User: The target is a DUF3263 domain-containing protein from Rhodococcus.

Target sequence: MMKRHDKELADFALRWLPFGGPTEEDILVNFGITKEQFHFRIRRMVDVYPESELGRALLRRLQAKAAVEANARFEQVQ

Starting antibody Fv, with heavy (HC) and light (LC) chains each numbered sequentially: VH: EVQLVESGGGLVKPGGSLKLSCTASGFTISNYDLSWVRQTPEKRLEWVAFIFGDSSSTYYPDTVKGRFTISRDNAENTLYLQMSSLKSEDTAIYYCARADRGYFNYWGLGTTLTVSS VL: DIQMTQSPSSLSASLGGRVTITCKASQDIDFFLAWYQHKPGKGPRLLIHYGKTLQPGIPSRFSGSGSGRDYSFSISNLEPEDVATYYCLQVWNGLSFGAGTKLELK

Predicted structure:
Amino acid sequence: MMKRHDKELADFALRWLPFGGPTEEDILVNFGITKEQFHFRIRRMVDVYPESELGRALLRRLQAKAAVEANARFEQVQ
Amino acid sequence: EVQLVESGGGLVKPGGSLKLSCTASGFTISNYDLSWVRQTPEKRLEWVAFIFGDSSSTYYPDTVKGRFTISRDNAENTLYLQMSSLKSEDTAIYYCARADRGYFNYWGLGTTLTVSS
Amino acid sequence: DIQMTQSPSSLSASLGGRVTITCKASQDIDFFLAWYQHKPGKGPRLLIHYGKTLQPGIPSRFSGSGSGRDYSFSISNLEPEDVATYYCLQVWNGLSFGAGTKLELK
Repeated sequence: MMKRHDKELADFALRWLPFGGPTEEDILVNFGITKEQFHFRIRRMVDVYPESELGRALLRRLQAKAAVEANARFEQVQ
Repeated sequence: EVQLVESGGGLVKPGGSLKLSCTASGFTISNYDLSWVRQTPEKRLEWVAFIFGDSSSTYYPDTVKGRFTISRDNAENTLYLQMSSLKSEDTAIYYCARADRGYFNYWGLGTTLTVSS
Repeated sequence: DIQMTQSPSSLSASLGGRVTITCKASQDIDFFLAWYQHKPGKGPRLLIHYGKTLQPGIPSRFSGSGSGRDYSFSISNLEPEDVATYYCLQVWNGLSFGAGTKLELK
């Protein structure tokens, strides 16, 4: 069974699923953490709840978006 | 009881503008994500705007981006859709919907927009 | 953008019977799919989310299944109240509805 704070994090992330995940600003306002910390907590959630199909799918979706954003920033600095 | 009531539909010429309203009751709109979804004359459903309840973040498909603006008035518990540069393809029944993690679980009855010469 | 191919576009079935409607996505959507019922003069009604999870108050004669790109929706023991148009919606990347399936009783 998922702990309350982990469920709240997952539910927040699911609101943004169609749009690739929450913005840095929305993560900060709602949880007081960085985007990097948010994604780290989602990844750790898969380790703690390995049976969660929903958790694994959410992680895959958010990691794909984060990789695209990181590549865009890297190209911008070039 | 959760209710969403759309209003403001009508007949508009191409290039015109119109603002739709959706009054919510039974819940506080700032606590929920909201959307406008339309049904075309061909009976297809298309989302056209999405707004997050606790945020100013808004999203649009490319077909309406730059022409439609979703907004809300928390004091009036009312959602809006401002539409401009209207085209015949915008003719549809427009529904207000409440989202729960991306799924639209409450809908209004719709208001009809006709864009015709 | 993810395209949803819904089949069939219409069907007719007998009272008490069973029907199956399918939606195929243009890419994997990891069961982030919902099924809606829509009757004229009303807003759509959410029946199923996450591919197979019934909404509260929805009878168990409605069911969903599938994975990846391929999803099915079934109604068993058809009742007159089931005459409607049914739509799938994917929420994995963007929001895309299937074209709809109009169900009629013979």

Advisor: All structures and binding effects here are model predictions, not experimental findings.

User: How does HC G102N change affinity for the target?

Advisor: It is predicted to leave affinity about unchanged. G102, in CDR-H3, has no steady target contact. Asparagine hydrogen-bonds to the backbone of target L14 and rests against P18, while HC R101 reaches target R15. These additions bring no clear benefit, so the starting design remains the current lead.

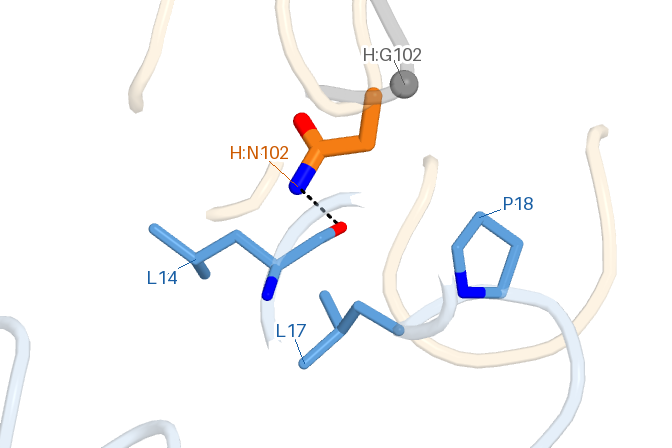
HC G102N beside target L14, L17 and P18, with the old side chain gray, the new one orange and target residues blue. Only one of the repeated predictions is pictured each time, with dashes for its possible hydrogen bonds; only those that persist from model to model count as bonds in the text.

User: If you try HC Y59L, what outcome do you anticipate?

Advisor: Essentially no change in predicted binding, so the swap is not kept. In CDR-H2, Y59 lies against target W16 and F19, whereas leucine holds only F19. LC L95 gains contact with F19, and LC F31 loses target E53, L54 and A57. A ring at HC 59 appears dispensable here.

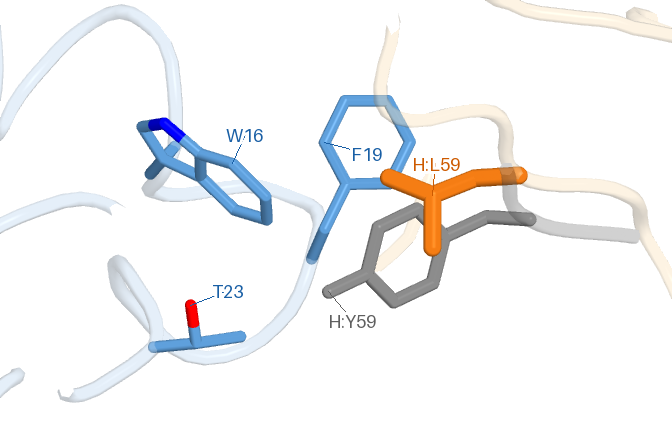
HC Y59L with target W16, F19 and T23.

User: Tell me whether HC F50M with HC S55D affects binding.

Advisor: It seems to: predicted binding is far weaker, and the mutant is dropped. In the lead's CDR-H2, F50 sits against target F19 and S55 hydrogen-bonds to target D26. The mutant cannot be placed reliably, so its contacts are unknown. Losing an aromatic partner for F19 could hurt, as could putting a negative charge beside D26.

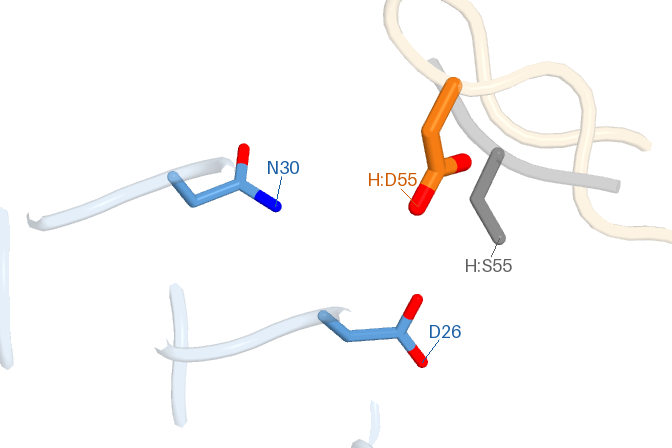
HC S55D with target D26 and N30.

User: Would you expect LC W92Y with LC G94F to destabilise the complex?

Advisor: No, the complex is likely stabilised, and this mutant becomes the current lead. Both swaps are in CDR-L3. W92 touches target L17, A57, R60 and R61; the smaller tyrosine retains only R61, including a backbone hydrogen bond. F94 preserves glycine's backbone hydrogen bond to target P18 and adds a ring against F19.

Elsewhere, LC L95 reaches F19 and LC K52 forms a salt bridge with target E53, while LC N93 loses some contact with R61. Fuller burial of F19 may help, but neither swap can take the credit alone.

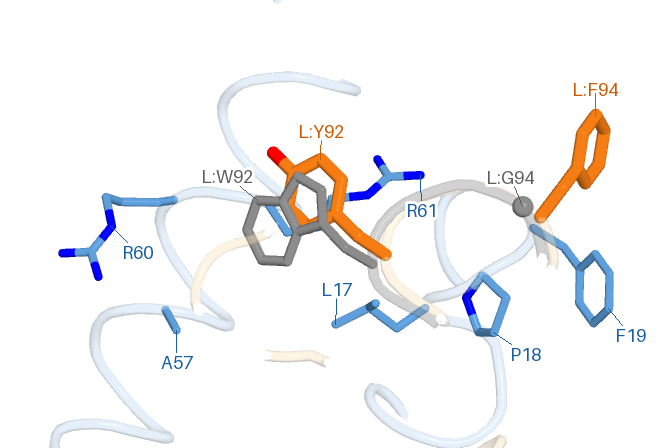
LC W92Y and G94F with target L17, P18, F19, A57, R60 and R61.

User: True or false: relative to the current lead, HC F50M with HC Y59N would favor binding.

Advisor: False; it is predicted to disfavor binding strongly, and the lead stands. F50 and Y59 both touch target F19, and without them no dependable bound structure emerges. Removing two rings may dismantle the pocket around F19. F50M is common to both large declines, which makes it suspect, though each time it has a partner swap.

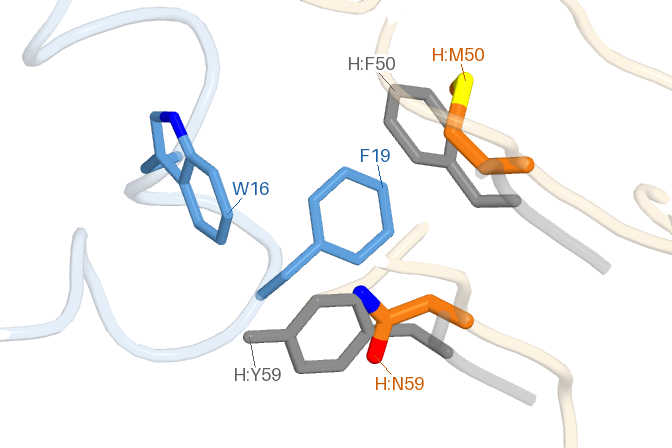
HC F50M and Y59N with target W16 and F19.

User: How does HC S57R with HC Y59H change affinity?

Advisor: It probably raises it, and this mutant takes over as the current lead. S57, in CDR-H2, only grazes target D26. Arginine lies along target W16 and D26 and forms salt bridges with E25 and D26. Histidine keeps tyrosine's contact with F19, while LC N93 loses its hydrogen bond to target R61. A long, positive side chain suits that acidic patch and is the likelier cause, although the swaps are not separated.

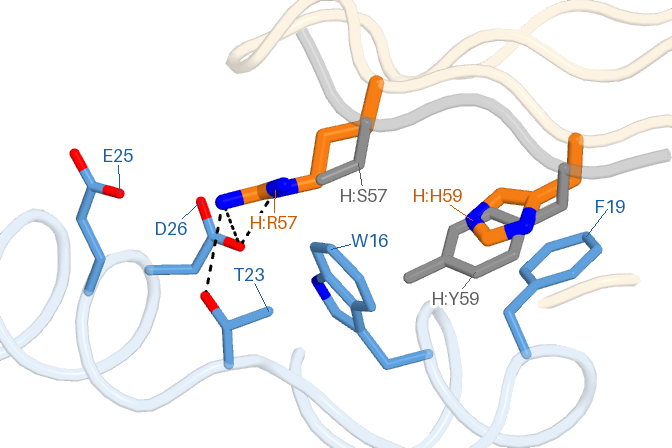
HC S57R and Y59H with target W16, F19, T23, E25 and D26.

User: If you try HC H59V with LC D30Y, what do you anticipate?

Advisor: A decline in predicted binding, so neither is kept. Valine still touches target F19, as histidine does. In CDR-L1, tyrosine keeps D30's contact with target A57 but merely rests on R60, where aspartate forms a salt bridge. The bridge from LC K52 to target E53 and LC F31's contact with A57 also go, though LC N93 regains its bond to R61. The lost charge pairs may explain the decline, but valine could contribute.

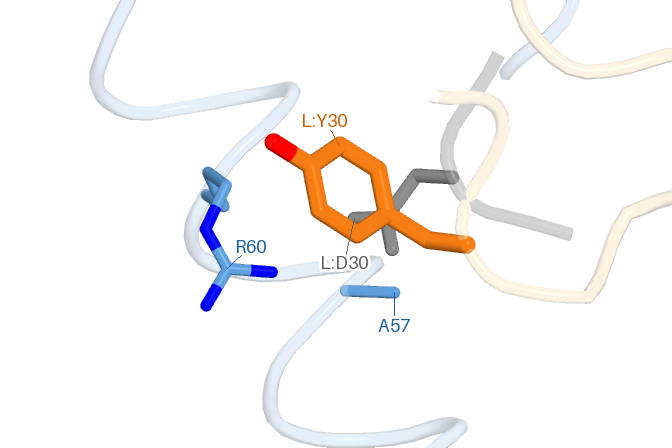
LC D30Y with target A57 and R60.

User: Tell me whether LC Y92P affects binding.

Advisor: It doesn't appear to in the predictions, and Y92 stays. Proline still touches target R61 but loses tyrosine's backbone hydrogen bond to it. LC D28 and D30 pick up contacts with R61, and HC H59 reaches target W16. These may compensate, making a large ring at LC 92 unnecessary.

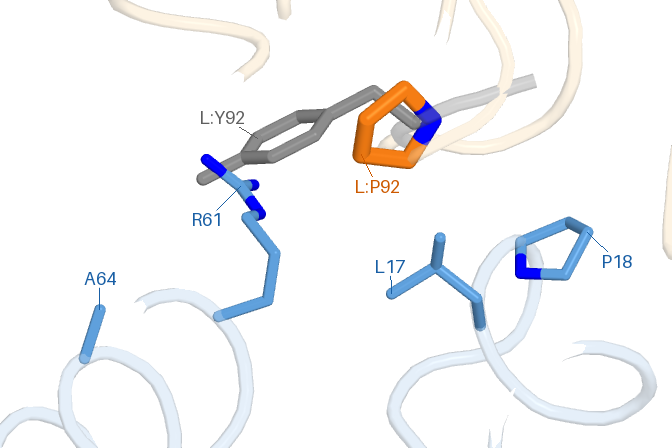
LC Y92P with target L17, P18, R61 and A64.

User: Would you expect HC R57E with LC F94M to destabilise the complex?

Advisor: Yes, the complex is likely destabilised, so the lead is unchanged. Glutamate still touches target W16, but replaces arginine's salt bridges to E25 and D26 with a like charge near D26. Methionine preserves F94's contacts with target P18 and F19, and LC N93 regains its bond to R61. The charge reversal is the more plausible cause.

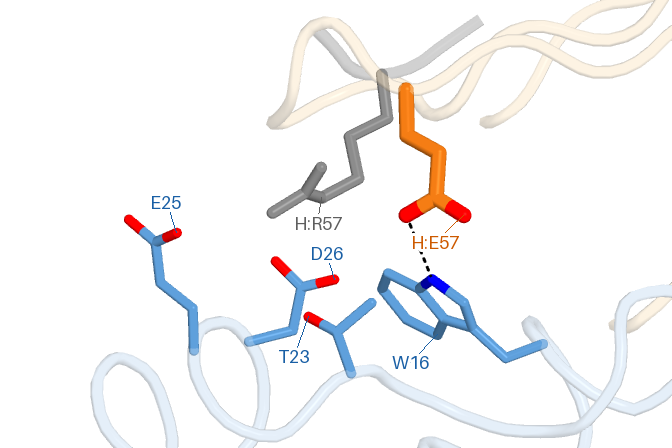
HC R57E with target W16, T23, E25 and D26.

User: True or false: HC D54G with LC F94G would favor binding.

Advisor: False; predicted binding is about the same, and the mutant is set aside. In CDR-H2, glycine gives up D54's salt bridge with target R15. At LC 94, the backbone bond to target P18 survives but contact with F19 goes. Neither side chain looks essential, perhaps because HC D33 also pairs with R15 and other rings surround F19.

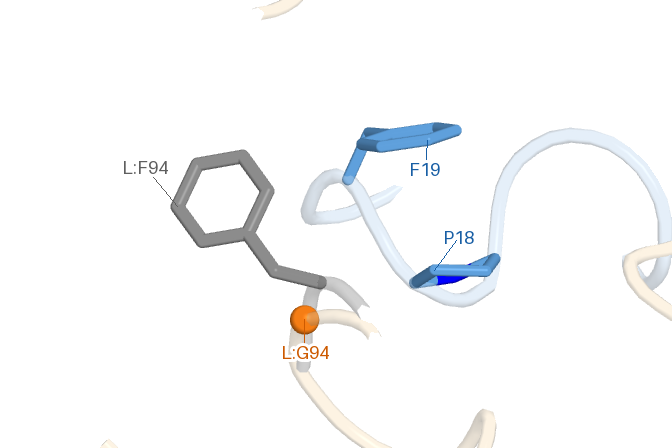
LC F94G with target P18 and F19.

User: How does HC G102N change affinity in the current lead?

Advisor: It probably raises it, and this mutant becomes the current lead. Where glycine has no steady contact, asparagine hydrogen-bonds to the backbones of target L14 and R15 and nestles against R15 and P18. HC H59 also gains target W16, and LC Y92 gains L17.

In the starting design this swap is neutral and bonds only to L14. The four swaps adopted since may position its amide better, so a swap's value can depend on its background.

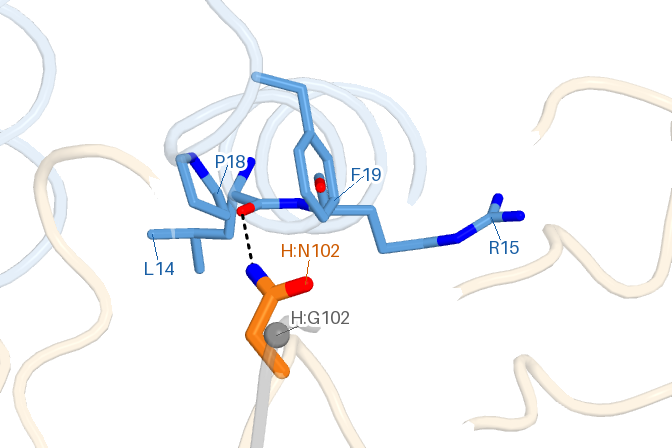
HC G102N with target L14, R15, P18 and F19.

User: If you try LC L95F, what do you anticipate?

Advisor: A decline in predicted binding, so L95 stays. Both side chains touch target P18 and F19 from CDR-L3. With phenylalanine, however, HC R101 loses its packing against target D11, and LC F31 and Y50 lose L54. The bulkier ring may nudge the target away from other loops.

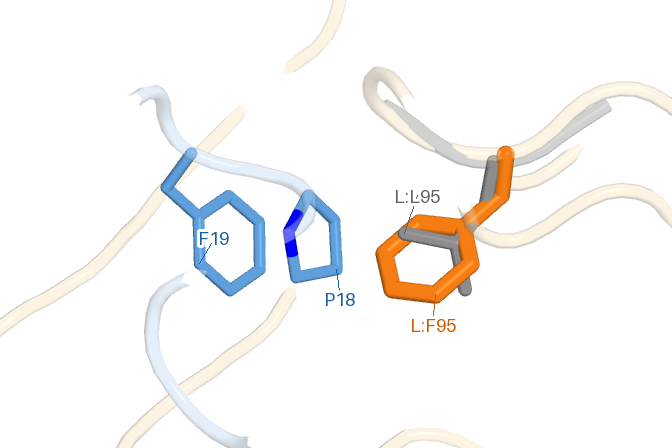
LC L95F with target P18 and F19.

User: Tell me whether LC D30W with LC V91K affects binding.

Advisor: It seems to: predicted binding weakens greatly, and both are discarded. Tryptophan leans on target R60 without D30's salt bridge. V91, in CDR-L3, only brushes target L17 and P18; lysine instead hydrogen-bonds to the backbone of L14, and LC Y92 loses L17. Burying a charge among these hydrophobic residues may be costly, and the missing bridge could add to that.

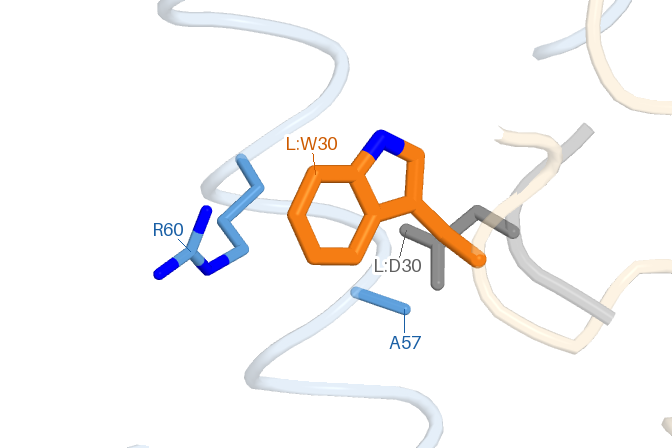
LC D30W with target A57 and R60.

User: Would you expect LC F94Y to destabilise the complex?

Advisor: No, its stability likely stays the same, and F94 is retained. Tyrosine has the same backbone bond to target P18 and the same contact with F19. Its hydroxyl finds no evident partner.

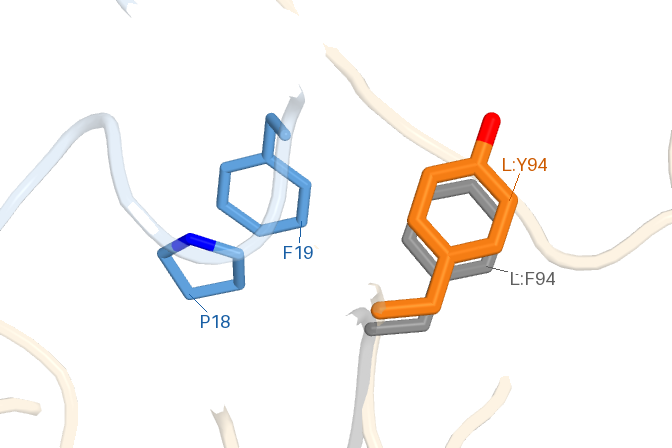
LC F94Y with target P18 and F19.

User: True or false: LC Y50F would favor binding.

Advisor: False; binding is predicted to be essentially unaffected, so Y50 stays. In CDR-L2, tyrosine touches target L54, and phenylalanine adds E53 and A57. HC R57 gains packing against target D26, but HC H59 loses W16 and HC N102 loses R15. These shifts may cancel, and the hydroxyl seems unnecessary.

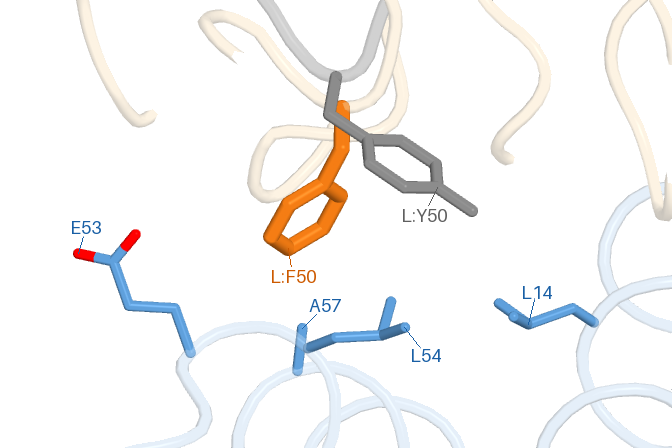
LC Y50F with target L14, E53, L54 and A57.

User: Which design is best overall?

Advisor: The current lead, with HC S57R, Y59H and G102N plus LC W92Y and G94F. It is predicted to bind far better than the starting design, with a confidently modelled interface.

Its sequence is: VH: EVQLVESGGGLVKPGGSLKLSCTASGFTISNYDLSWVRQTPEKRLEWVAFIFGDSSRTHYPDTVKGRFTISRDNAENTLYLQMSSLKSEDTAIYYCARADRNYFNYWGLGTTLTVSS VL: DIQMTQSPSSLSASLGGRVTITCKASQDIDFFLAWYQHKPGKGPRLLIHYGKTLQPGIPSRFSGSGSGRDYSFSISNLEPEDVATYYCLQVYNFLSFGAGTKLELK

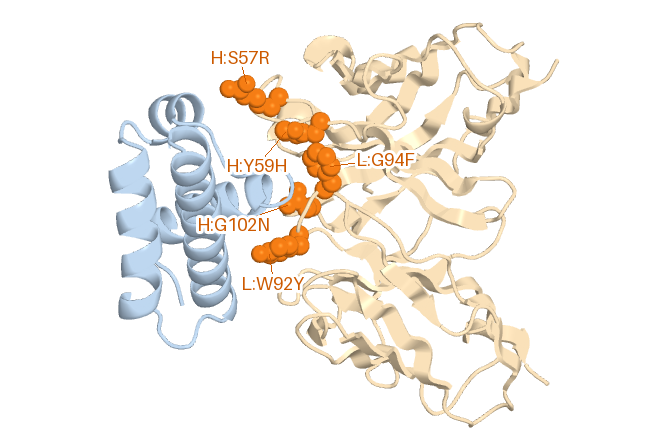
The whole final complex, with the target pale blue, the binder pale orange and side chains that differ from the start as orange spheres.

User: What does this target want from a binder?

Advisor: The predictions favor a snug, largely aromatic cradle for target W16, P18 and F19, built from HC W47, F50, F52 and H59 with LC F94 and L95. LC F31, F32 and Y50 cover the neighboring patch of target L14, L17, L54 and A57. A small polar amide at HC 102 can bond to the target backbone at L14 and R15, given suitable surroundings.

Around this core, they favor matched charges: arginine at HC 57 for target D26, and aspartate at LC 30 for R60. HC D33 with target R15, HC R101 with D11 and LC K52 with E53 fit that pattern, though none is varied. LC 92 and 94 tolerate quite different side chains, LC 50 takes either ring tried, and HC D54 seems dispensable.

The predictions disfavor extra bulk at LC 95. With less certainty, because these swaps come in pairs, they also argue against acids at HC 55 or 57, methionine at HC 50, aromatics at LC 30 and lysine at LC 91.